A phenylalanine on one of the target's helices stands out at this site, where three side chains of the starting binder gather around it. The target is a LAGLIDADG homing endonuclease domain-containing protein from Leptosphaeria maculans, and the binder is a 63-residue minibinder. All structures and binding effects here are inferred by computation, not observed.

Target sequence: MDAEGCFFVKSLYNKNNELRFVLGCQITQHSRDSLVMHKICSFFNCGRVEVSRMIYDNYVVTKLPDINKIIIPFFTKYPIRGSKRKEFECWVDVAKLMSSKAHLTKEGSEKILQTKLQMNTFRKEDGNN

Starting binder: MDDNYVLAPIFLYAVFGLDPEYFAPGGSKEEYKRRIERQLREYEKSDNTSIVSLLRKALKELD

Predicted complex (target, then binder):
């Protein structure tokens, strides 16, 4: 099965040049097996399946309530192994900051950016895949 | 039956490096194995080799 999962923090600037964040979890299936992506969506009862140019499907979760109530508890109960666990732990820290609205302050935004950079180092430990 | 309660957790375990045994509900490992075997027989008929391989690996991990 040729698939990859990731936890991400996306930084964006709105039309007023104000920094905003999107927190998310994604699974990409390169072999175009949309059956599995839809089963994952039903299993979690959250998220969505996105089709990109009819080449592959993605399962995506970006709603903070779903992340806090479903995704984080699942992977806390069934721990991820290896470097992806370290990435997940940083991702959880960002979720906490956003839940407390710290991302709306200069100090909190800087902490999220630092955490995002730290997550990237764990991805490099996983061999750039 | 919701086949997603067999295939989805196995796939998540493979993608994120989880042990399928952690997901066997209520210590009902034998029931979970029987459900995997049922799904395996169905997907073998459809010649879906990637799903068949995933299900066979999960059965081996539960032994």
């Amino acid at each position: 099965m040729d698939a990859e999962g990731c936890f991400f923090v996306k930084s964006l600037y709105n039309k007023n040049n104000e920094l905003r964040f999107v927190l998310g979890c994604q699974i990409t299936q390169h072999s175009r097996d949309s059956l599995v992506m839809h089963k994952i969506c039903s299993f979690f009862n959250c998220g969505r399946v996105e089709v990109s140019r009819m080449i592959y499907d993605n399962y995506v979760v970006t709603k903070l309530p779903d992340i806090n109530k479903i995704i984080i508890p699942f992977f806390t109960k069934y721990p991820i192994r290896g470097s992806k666990r370290k990435e997940f732990e940083c991702w959880v820290d960002v979720a906490k900051l956003m839940s407390s609205k710290a991302h709306l302050t200069k100090e909190g935004s800087e902490k999220i950016l630092q955490t995002k950079l730290q997550m990237n180092t764990f991805r490099k430990e996983d061999g750039n895949n | 039956m919701d086949d997603n309660y067999v295939l989805a957790p196995i796939f998540l375990y493979a993608v994120f490096g989880l042990d399928p045994e952690y997901f066997a509900p209520g210590g009902s490992k034998e029931e979970y194995k029987r459900r995997i075997e049922r799904q395996l027989r169905e997907y073998e008929k459809s010649d879906n080799t990637s799903i068949v391989s995933l299900l066979r690996k999960a059965l081996k991990e539960l032994d």

That phenylalanine is target F43, and it meets Y5, A8 and L12, along with the neighboring proline, on the binder's first helix. The following loop lies by target Y78 and R81. Each mutant is compared with the working design, the best so far. Replacements always belong to the binder.

The mutant with A8L and F23Y is annotated as strongly affinity-lowering in the prediction. Binder A8 rests against target I40 and F43, while loop residue F23 has no stable contact. No reliable complex emerges, so neither replacement can be singled out.

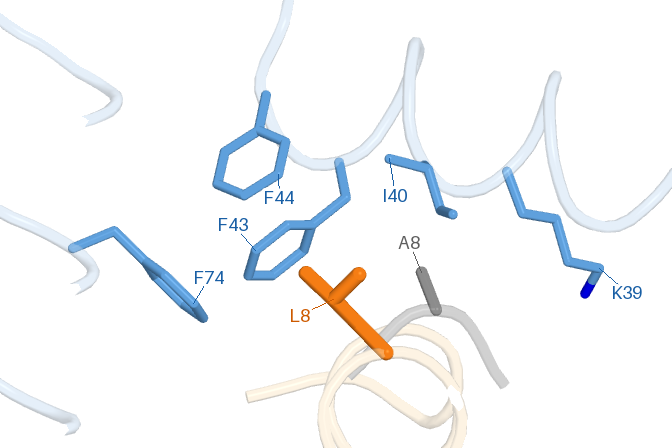
A8L near target K39, I40 and F43, with the old side chain gray, the new one orange and target residues blue. Only one of the repeated predictions is pictured each time, with dashes for its possible hydrogen bonds; the text counts only contacts that most of the models share.

D19P is evaluated alone, and the computed call is neutral. Proline gives up this loop position's salt bridge to target R81 and finds no lasting partner, suggesting that the bridge contributes little. The working design stays.

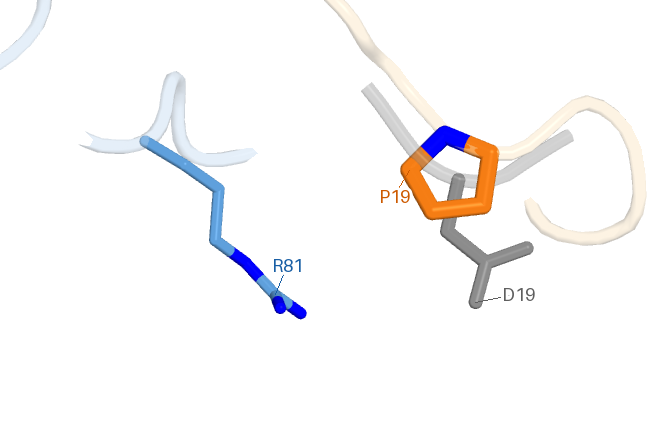
D19P beside target R81.

Honestly, the F11M and G17Y mutant looks like a big step backward in the model. Binder F11 spans a greasy patch including target I27, V36 and I40, and G17 grazes target R81. Tyrosine may strain a turn suited to glycine, but without a dependable pose the cause remains open.

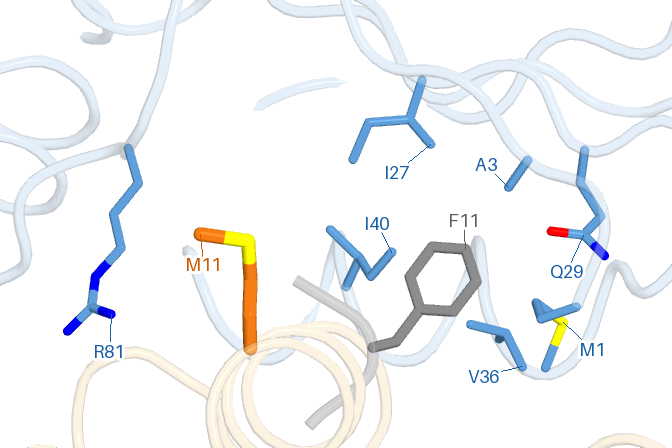
F11M, overlaid on the earlier design's pose, near target I27, V36 and I40.

With Y22V and T49P, the predicted interaction benefits. In the loop, valine keeps tyrosine's contact with target Y78 and adds F74, perhaps because a compact side chain nestles better between those rings. Position 49, on the third helix, has no steady partner before or after. Both replacements enter the working design.

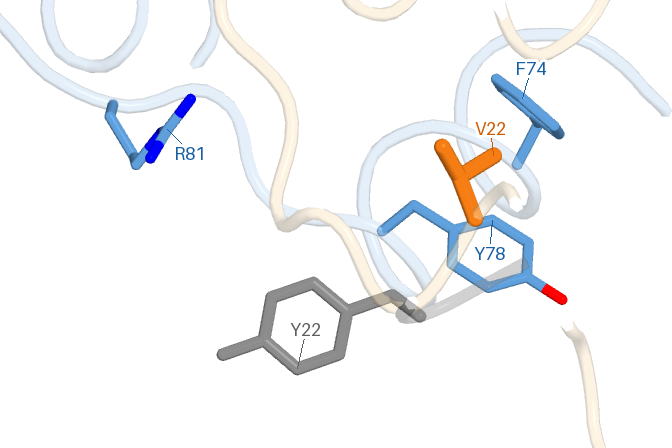
Y22V with target F74, Y78 and R81.

For L12M with L18I, computed affinity is lower than the working design's. Methionine trades target F43 for I27. Isoleucine adds target Y78 but loses a backbone hydrogen bond to R81, and binder F16 slips off target I80. Both replacements stay hydrophobic, so shape may be the issue.

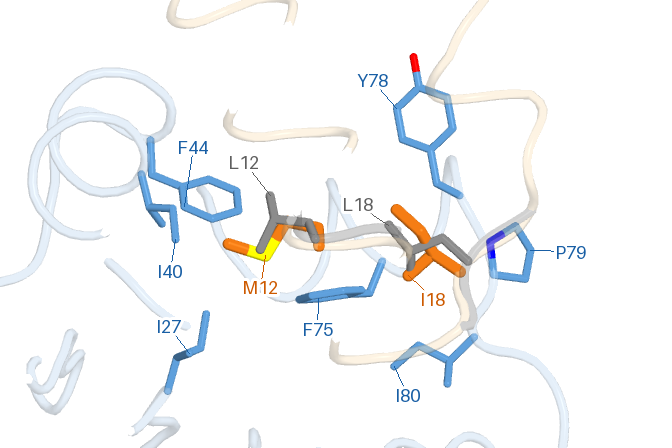
L18I and L12M among target I27, I40, F44, F75, Y78 and I80.

Provided N4D, P9M and V15I are present, the binder's hold is expected to tighten. Aspartate turns a simple contact with target K39 into a salt bridge. Methionine extends from target F43 to F74 and Y78, and should suit a helix better than proline. Isoleucine settles against target A3, E4 and I27, where valine made only glancing contacts. All three are kept, with the credit shared.

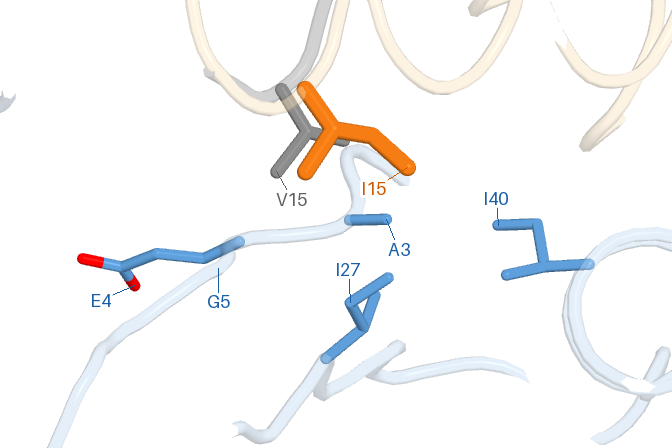
V15I with target A3, E4 and I27.

The mutant combining D4N, A8L and Y13W is predicted to be affinity-lowering. Neutral asparagine forfeits the salt bridge to target K39. Leucine touches target K39, I40 and F43, but binder M9 loses F43, hinting at crowding. Tryptophan loses tyrosine's faint contact with target R81.

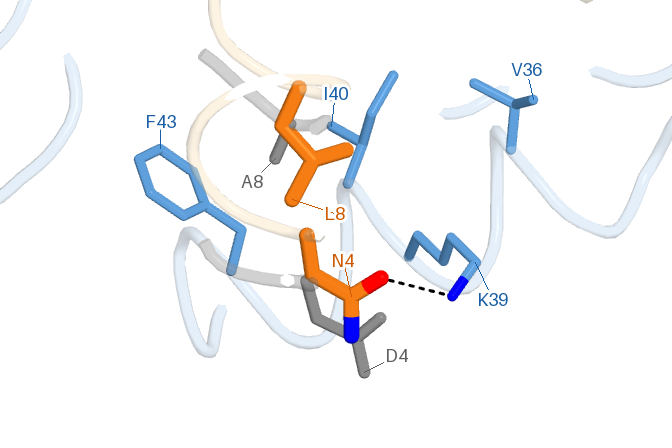
A8L and D4N near target K39, I40 and F43.

D4N paired with L7P also draws an unfavorable computed call. The bridge to target K39 disappears again. Proline still touches that lysine as leucine did, but lacks the backbone NH that helps hold a helix together. Two setbacks containing D4N suggest that the charge helps, though neither isolates it.

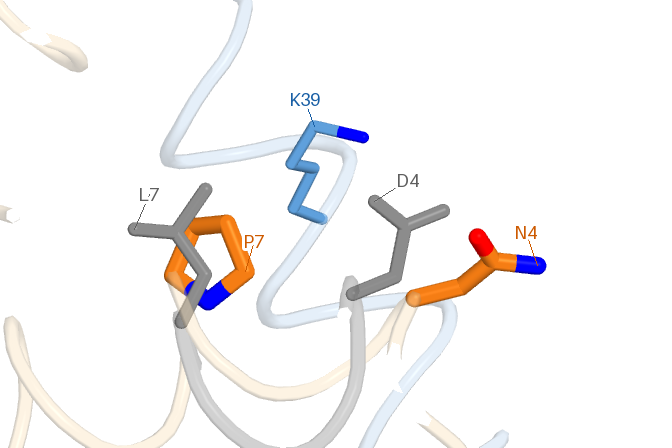
D4N and L7P beside target K39.

The F16E mutant looks like a severe step backward for predicted binding. Binder F16 fills a pocket formed by target G5, F7, I27, F75 and I80, and with glutamate no credible pose remains. This single replacement probably fails by both removing a ring and putting charge in an oily cavity.

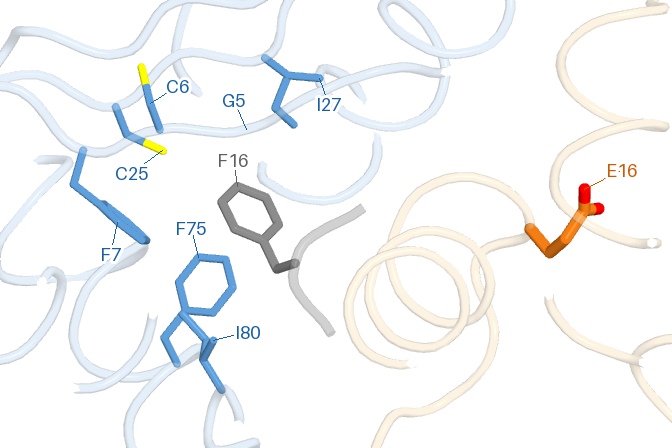
F16E, overlaid on the earlier design's pose, among target F7, I27, F75 and I80.

With L18V alone, the modelled interaction benefits. Valine retains target F75, Y78 and I80 while giving up F74 and the backbone hydrogen bond to R81. Binder V22 picks up target F74, and binder M9 leaves F74 and Y78. The shorter side chain may let the loop settle, though these contacts do not fully explain the gain. The working design takes V18.

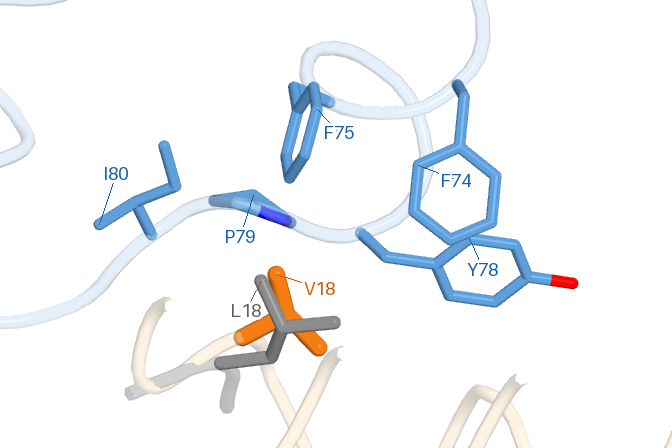
L18V with target F74, F75, Y78 and I80.

For L7I with D19N, predicted affinity is far lower. Isoleucine preserves the contact with target K39. Asparagine loses the backbone hydrogen bond that D19 now makes with target P79, and binder G17 loses its bonds to target R81. A shifted loop is a plausible cause.

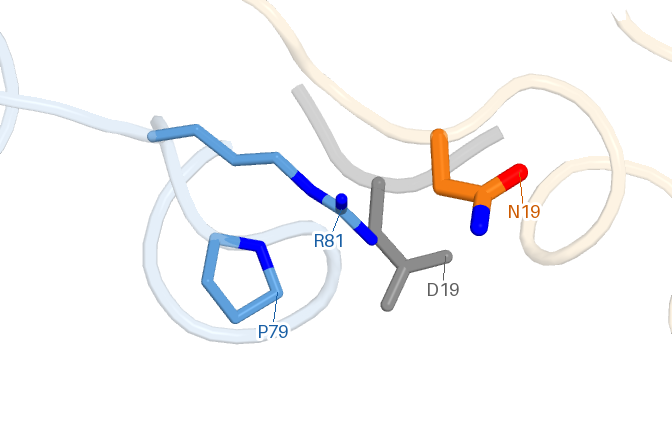
D19N near target P79 and R81.

Given P20W, S50K and L54V, the hold is expected to loosen sharply. Tryptophan finds no partner where proline brushed target R81. On the third helix, lysine exchanges serine's hydrogen bond to target D33 for a salt bridge with target D2, and valine loses leucine's contacts with target A3 and V36. The new charge pair apparently cannot offset the rest.

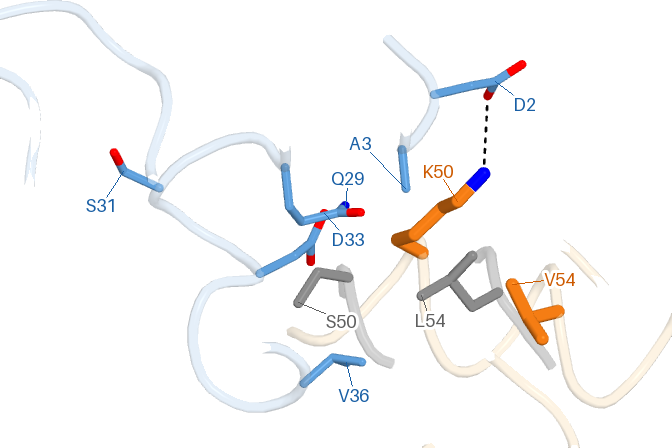
S50K and L54V near target D2, A3, D33 and V36.

The mutant carrying F11A, K45R, L54I and K57R is computed to be affinity-enhancing. Alanine only skims target V36 and I40, where phenylalanine sat firmly, yet binder A8 gains I40, so the helix may sit closer. Isoleucine keeps target V36 but drops A3, whose backbone now accepts a hydrogen bond from binder R57 where lysine hardly reached. Position 45 stays clear of the target. All four are carried forward, and the large ring at 11 proves dispensable in this combination.

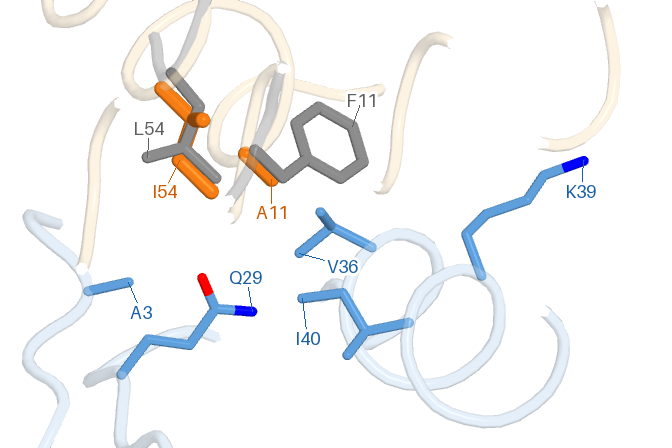
L54I and F11A near target A3, V36 and I40.

Y13A, V18T, D19N and Y43E are evaluated together, and the predicted call is very unfavorable. Threonine gains contacts but brings a hydroxyl among hydrophobic target F75, Y78 and I80. Asparagine again loses the backbone bond to target P79. Binder position 13 remains out of contact, and glutamate loses tyrosine's light touch on target L35 and K39. The blame cannot be divided.

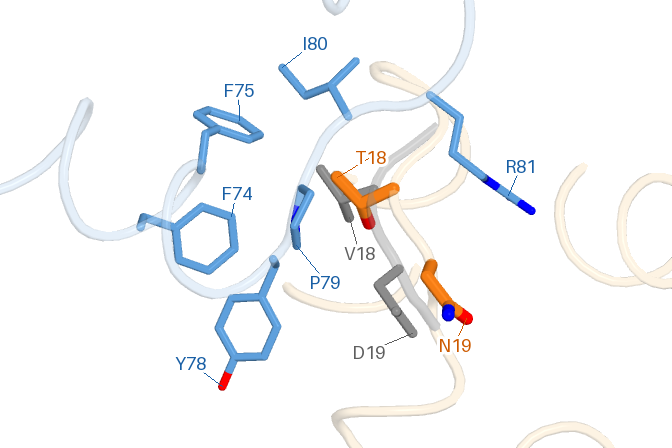
V18T and D19N near target F75, Y78, P79 and R81.

Honestly, the D19P and I51A mutant looks like a predicted improvement. Proline cannot donate a backbone hydrogen bond, but now lies against target Y78 and P79 and may stiffen the loop. Alanine relaxes isoleucine's contact with target L35, which binder L7 takes up. D19P was neutral earlier, so the gain could come from I51A or from the changed surroundings. Both join the working design.

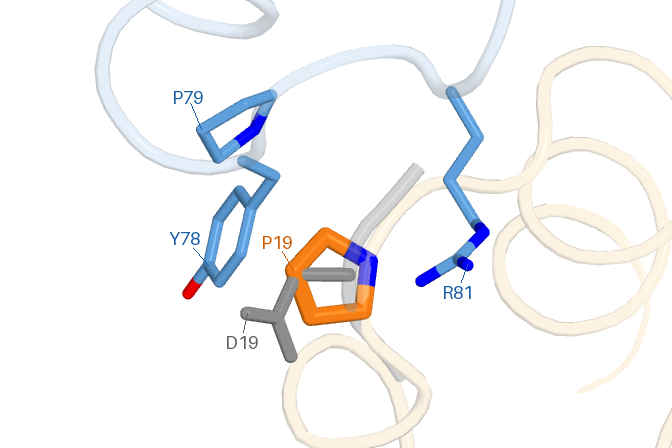
D19P with target Y78, P79 and R81.

With Y5L and I15R, the computed interaction suffers badly. Binder Y5 covers target S42 and F43, and I15 lies against target A3 and E4. Arginine might seem a good partner for that glutamate, but no trustworthy pose results. Either the lost ring or a long charged side chain in a tight space could be responsible.

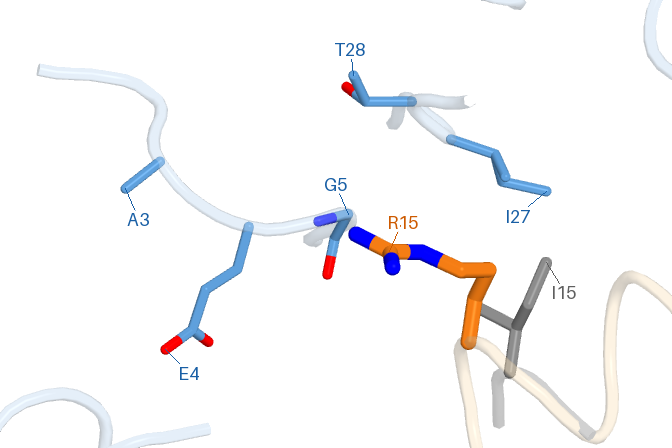
I15R near target A3, E4 and I27.

For F23M, G27M and N48E, predicted affinity is lower. Binder loop positions 23 and 27 have no stable target contact before or after. Glutamate keeps asparagine's contact with target L35 but approaches the like-charged target D33, and binder S50 loses its bond to that residue's backbone. Repulsion is a reasonable suspect.

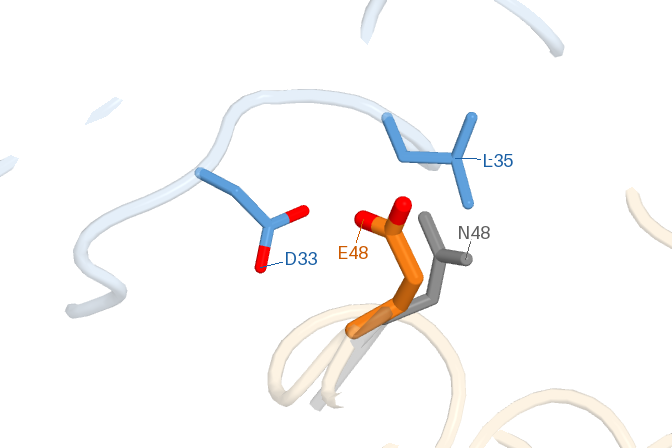
N48E beside target D33 and L35.

The best design overall is the working design that took on D19P and I51A. It is predicted to bind far better than the start, with a confidently modelled interface.

Final binder: MDDDYVLAMIALYAIFGVPPEVFAPGGSKEEYKRRIERQLREYERSDNPSAVSILRRALKELD

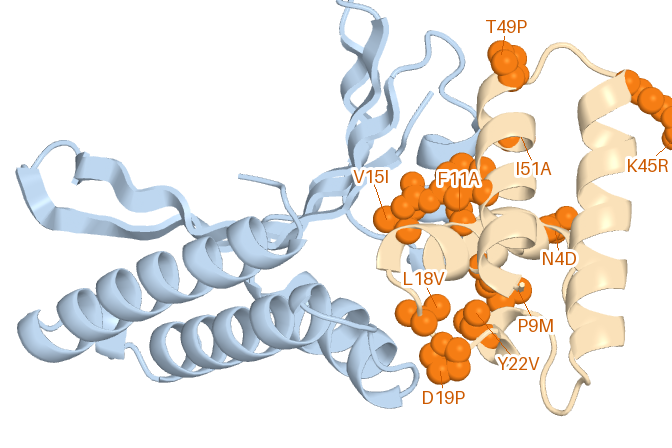
The final complex, with the target pale blue, the binder pale orange and side chains that differ from the start as orange spheres.

The predictions favor a hydrophobic first helix, with F16 in the pocket lined by target F7, I27, F75 and I80, and I15 against target A3 and E4. Binder Y5, A8, M9 and L12 surround target F43, with alanine a good fit at 8 and acceptable at 11. In the loop, compact nonpolar V18, P19 and V22 suit the surface around target Y78. The third helix contributes S50 for hydrogen bonds to target D33, I54 to reach target V36, and R57 for the backbone of target A3. Aspartate is favored at binder position 4, although its bridge to target K39 is not among the final contacts.

The clearest thing to avoid is an acid at binder position 16. On weaker evidence from combined replacements, the predictions also disfavor leucine at 8, arginine at 15, threonine at 18, asparagine at 19, and negative charge at 48 beside target D33.